The target is the FCP1 homology domain-containing protein from Candidatus Uhrbacteria.

Target sequence: MLDIPHRLGIDIGKVIVDGARNDGTDTAFFSDNFLRTTALPGAFEVIHKLVAQFGPENVFLVSKCGPRVQEKSLTWLAHHNFWKQTGMNPRAYRFCLRRPEKAAICKTLGITHFIDDRAEILVSMQGIVTHRYMFNPTDRELQRYAEHMQGEQVVRSWQELEPLILNTLR

Starting minibinder sequence: RKMTDEEFIEKFKEIARIAEGEDDEDKMDRVQEALLLLAENAKNPKARKALLILAEAAEDPKKRKELLELFKKFVSQ

Every structure and outcome here is a computed prediction rather than a laboratory measurement.

Is the binder's E33K mutant predicted to be a weaker or stronger partner for the target?

Result: Much weaker, it appears. Binder E33, in helix 2, rests against target G66, P67 and R68, forming both a salt bridge with R68 and a hydrogen bond to its backbone. The mutant cannot be placed reliably, plausibly because lysine brings a positive charge up to that arginine. The starting design remains the incumbent, the best so far.

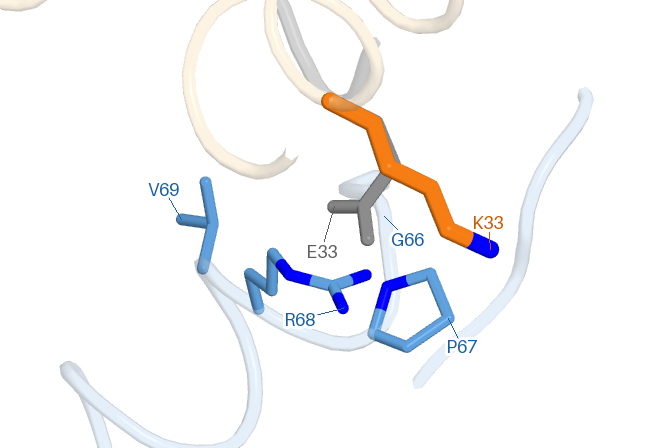
E33K near target G66, P67 and R68, with the old side chain gray, the new one orange and target residues blue. Here and below, any dashes link polar atoms that lie close in one sampled model; some don't hold up in repeat predictions, and the text doesn't count them.

Up, down or flat: how does E33R affect predicted binding?

Result: Far down. No dependable binding arrangement emerges. Arginine is long and polar, but it would likely repel target R68 and cannot accept a backbone hydrogen bond as glutamate can.

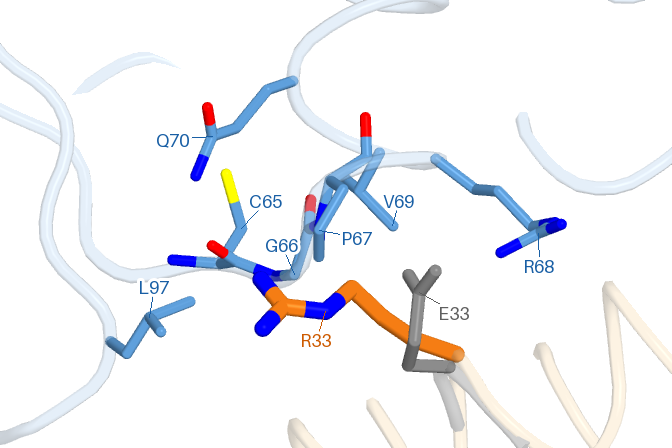
E33R laid onto the earlier pose, near target P67, R68 and L97.

How does modelled binding shift, if at all, with E33A?

Result: It shifts sharply downward. Alanine adds neither charge nor bulk, yet the binder's placement again becomes uncertain. This suggests that losing the glutamate's hold on target R68 is damaging even without repulsion.

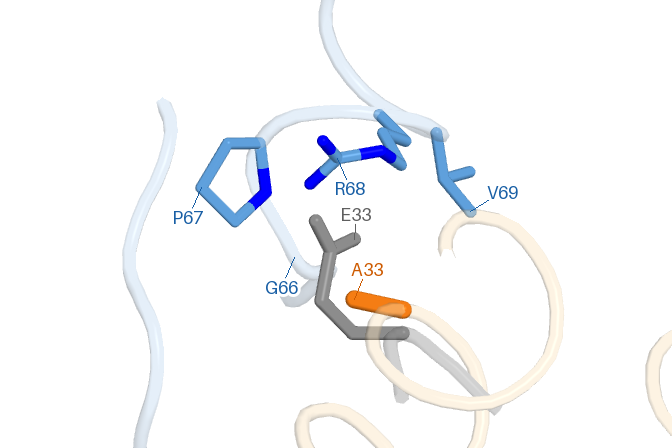
E33A laid onto the earlier pose, beside target G66 through V69.

Is R48Y expected to be harmful or helpful to the complex?

Result: Neither; roughly neutral. Binder R48, in helix 3, forms a salt bridge with target D32. Tyrosine finds no lasting contact, and the binder sits differently. The bridge seems dispensable, though the altered pose clouds the comparison. The incumbent stays.

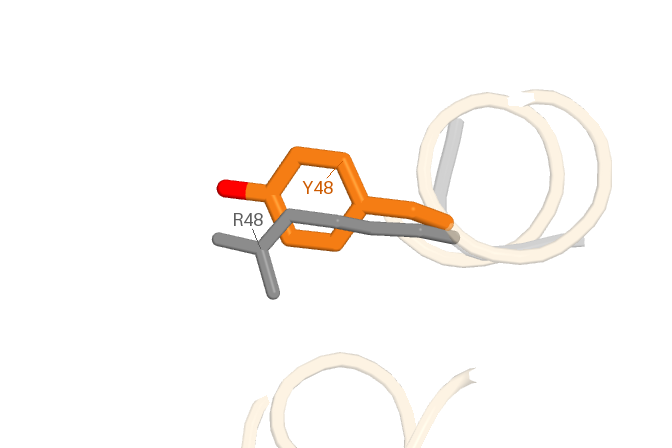
R48Y with the old binder laid onto the new pose and no target residue close enough to draw.

Does D29Q/Q32Y give better predicted affinity than the incumbent has?

Result: No, far poorer predicted affinity. In helix 2, binder D29 pairs with target K64, while binder Q32 lies against target F30. The mutant has no trustworthy pose. The lost charge, the bulkier ring or both could be responsible.

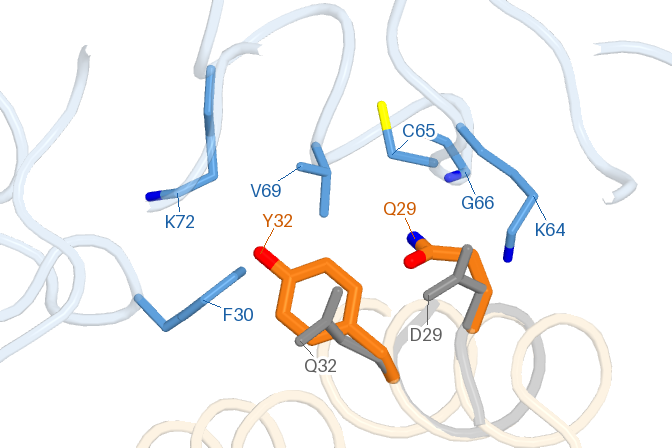
D29Q/Q32Y laid onto the earlier pose, near target F30, K64 and V69.

What is the computed binding consequence of D26T/K63R?

Result: Reduced binding. Binder D26, in helix 2, makes a salt bridge with target K64, touches R98 and R99, and hydrogen-bonds to the R99 backbone. Binder K63, in helix 4, sits near the like-charged target R21. Threonine removes an acid while arginine preserves that possible repulsion, but the mutant's placement is uncertain and neither replacement is tested alone.

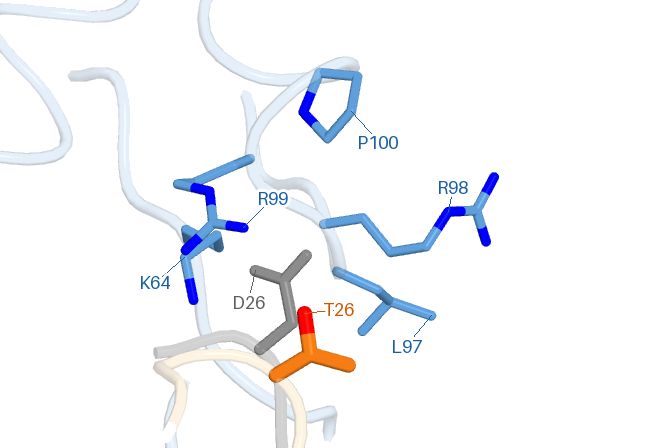
D26T laid onto the earlier pose, near target K64, R98 and R99.

Is the E25M/E59L mutant modelled as a weaker or stronger partner?

Result: Much weaker, it appears. Binder E25, in helix 2, has a salt bridge with target R118 and a backbone hydrogen bond to target K64, though it lies near the target's acidic E120. Binder E59, in helix 3, leans on target F30. With both acids turned hydrophobic, no convincing complex emerges, perhaps because the bridge is lost.

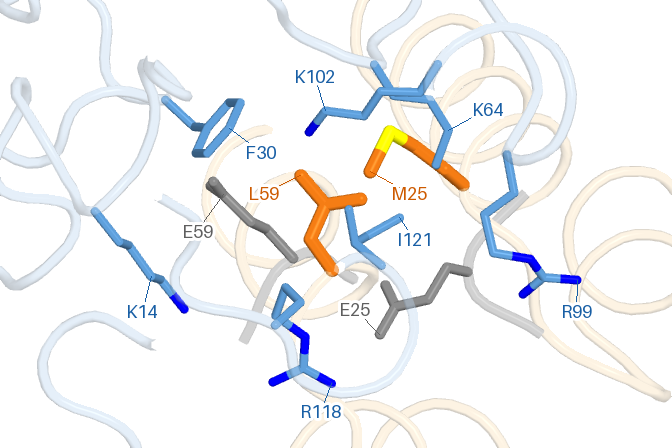
E25M/E59L laid onto the earlier pose, near target F30, K64 and R118.

Does predicted binding go up, go down or stay flat with D24W/E33W?

Result: Down, by a lot. Binder D24, in a loop, only grazes target R99, whereas binder E33 holds target R68. Where the tryptophans would sit is unclear. Given the earlier single mutants, losing E33 could be enough to explain the drop.

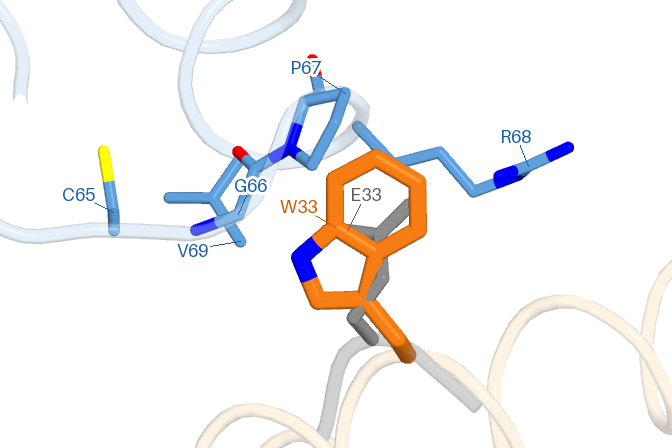
E33W laid onto the earlier pose, beside target C65 through V69.

What shift, if any, does K62E bring to computed binding?

Result: It shifts upward. Binder K62, in the loop between helices 3 and 4, has no consistent target contact, while glutamate there hydrogen-bonds to target T138. The new bond probably helps, and a negative charge may also suit the nearby target R140. K62E is carried forward in the new incumbent.

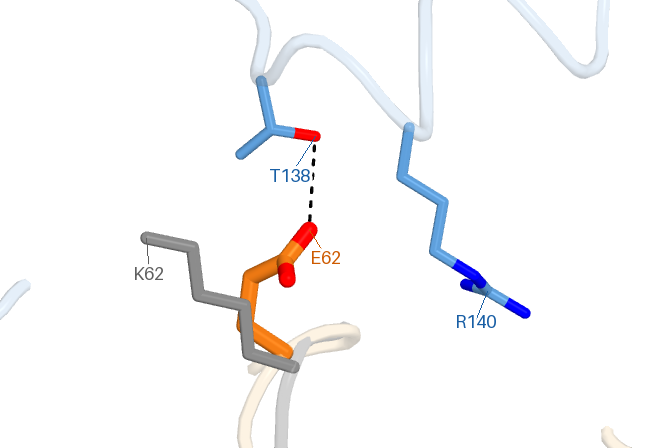
K62E with target T138 and R140.

Is D29Q/E33Q predicted to harm or help the complex?

Result: To harm it greatly. Binder D29 and E33 form salt bridges with target K64 and R68 respectively. Glutamine can still hydrogen-bond but has no charge, and the mutant's pose is unreliable. Polarity alone seems insufficient at one or both positions.

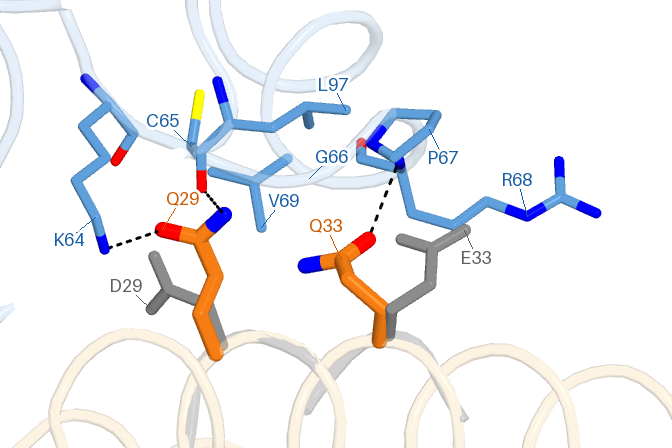
D29Q/E33Q with target K64, P67 and R68.

Is D26Y/I53F expected to improve on the incumbent's affinity?

Result: No, much poorer affinity is expected. In the incumbent, binder D26 bridges to target K64 and R99 and touches R98, while binder I53, in helix 3, makes no regular target contact. The mutant cannot be positioned with confidence. Losing the acid is a likely cause, consistent with D26T/K63R, though phenylalanine might also disturb the binder's fold.

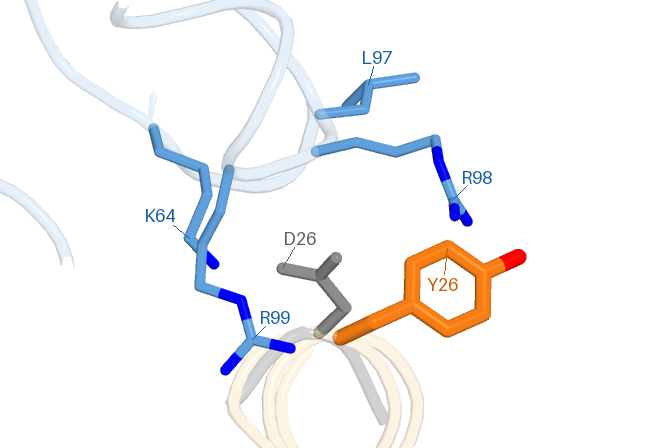
D26Y laid onto the earlier pose, near target K64, R98 and R99.

In brief, what does E33Q/P61D do to modelled binding?

Result: It greatly reduces it. Binder P61, in a loop, only brushes target R118 in the incumbent. Aspartate might in principle pair with that arginine, but the pose is too uncertain to tell. Glutamine keeps the shape of binder E33 without its charge, again implicating the bridge to target R68, although losing proline's rigidity may contribute.

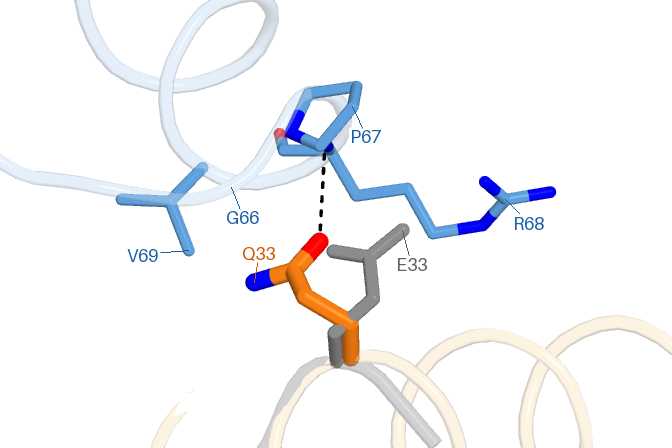
E33Q with target G66 through V69.

Does E25W make a weaker or stronger predicted partner?

Result: Far weaker, it appears. Binder E25 gives up its salt bridge with target R118 for a large neutral ring, and no clear binding mode remains. This single replacement shows that the position matters in the prediction, probably for its charge, though bulk may count too.

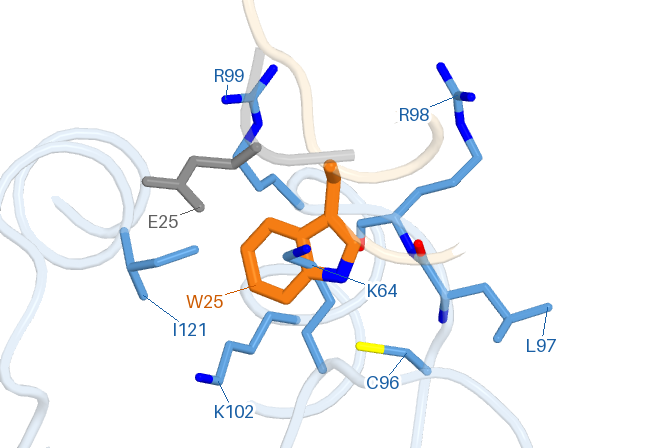
E25W laid onto the earlier pose, near target K64, R99 and K102.

Up, down or flat: where does I18M/L37V take computed binding?

Result: Far up. Binder position 18, in helix 1, has no persistent target contact before or after. At position 37, in helix 2, valine rests against target R68 as leucine did. The contacts do not explain the gain, and neither replacement can be credited alone. Both join K62E in the incumbent.

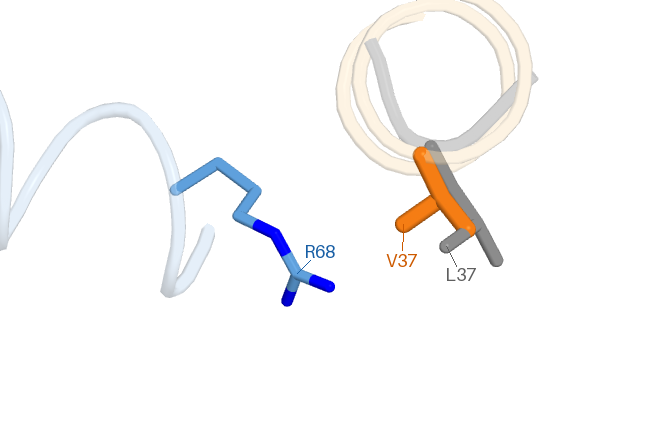
L37V with target R68.

How does predicted binding shift, if at all, with D60N?

Result: It hardly shifts. Binder D60, in a loop, has only a glancing contact with target K14, which asparagine does not maintain. This acid seems to contribute little, and the incumbent is unchanged.

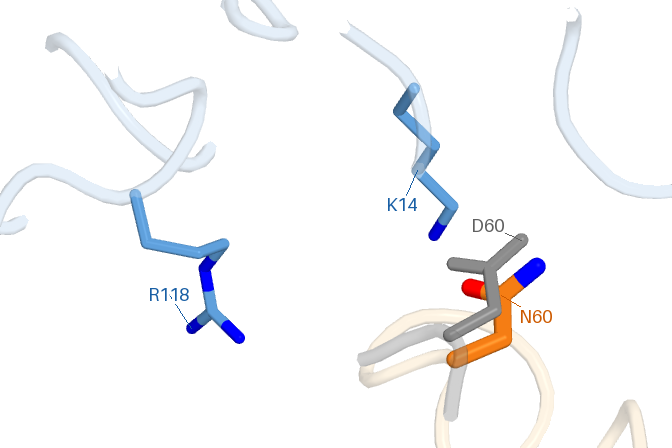
D60N with target K14 and R118.

Is Q32F/L52Y harmful or helpful to the modelled complex?

Result: Very harmful. Binder F32 keeps the contact with target F30 and adds V69. In helix 3, binder Y52 keeps leucine's contact with target S31, adds F30 and hydrogen-bonds to D32. Elsewhere, binder E25 and D29 gain salt bridges with target R99. However, binder D26 loses its bridge to target K64, its contact with R98 and its bond to the R99 backbone. The larger rings may gain local contacts at the expense of a more valuable network.

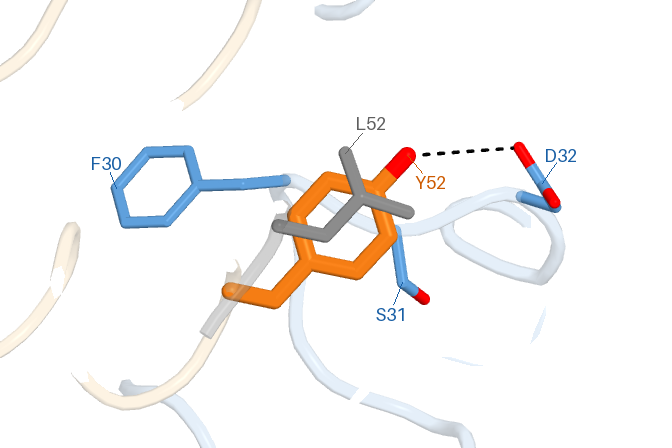
L52Y with target F30, S31 and D32.

Does E25D/E59M give better predicted affinity than the incumbent has?

Result: Yes, better predicted affinity. The shorter binder D25 keeps the salt bridge with target R118 and remains near target E120. Binder position 59 leaves target F30 and, as methionine, just skims K14 and K64. Binder E62 also settles against target T138. Retaining the acid may distinguish this mutant from E25M/E59L, but the gain cannot be assigned to either replacement. Both are kept.

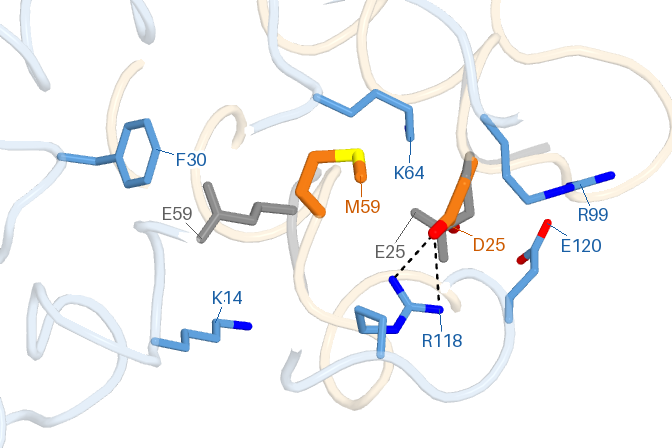
E25D/E59M with target K14, F30, K64, R118 and E120.

The best design overall is I18M/E25D/L37V/E59M/K62E, which has a confidently modelled interface and is predicted to bind far better than the start.

Final sequence: RKMTDEEFIEKFKEIARMAEGEDDDDKMDRVQEALLVLAENAKNPKARKALLILAEAAMDPEKRKELLELFKKFVSQ

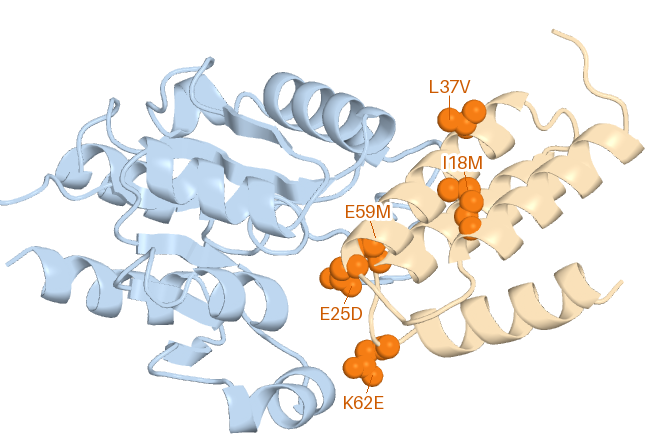
The whole final complex, with the target pale blue, the binder pale orange and side chains that differ from the start as orange spheres.

What does this target want from a binder?

The predictions favor an acidic helix 2 facing the target's basic residues: glutamate at binder position 33 for target R68, aspartate or glutamate at 25 for target R118, and aspartates at 26 and 29 for target K64. Single replacements support the importance of 25 and 33, while the evidence for 26 and 29 comes only from paired ones. Binder L36, V37 and E40 also surround target R68, and binder Q32, L36, L52 and E56 cover target F30.

They also favor glutamate at binder position 62, beside target T138 and R140, and the pairs I18M/L37V and E25D/E59M. Binder positions 48 and 60 tolerate the replacements tried. The predictions argue against neutralizing or reversing the key acids, and against placing aromatic rings at 32 and 52 together, even though those rings add contacts.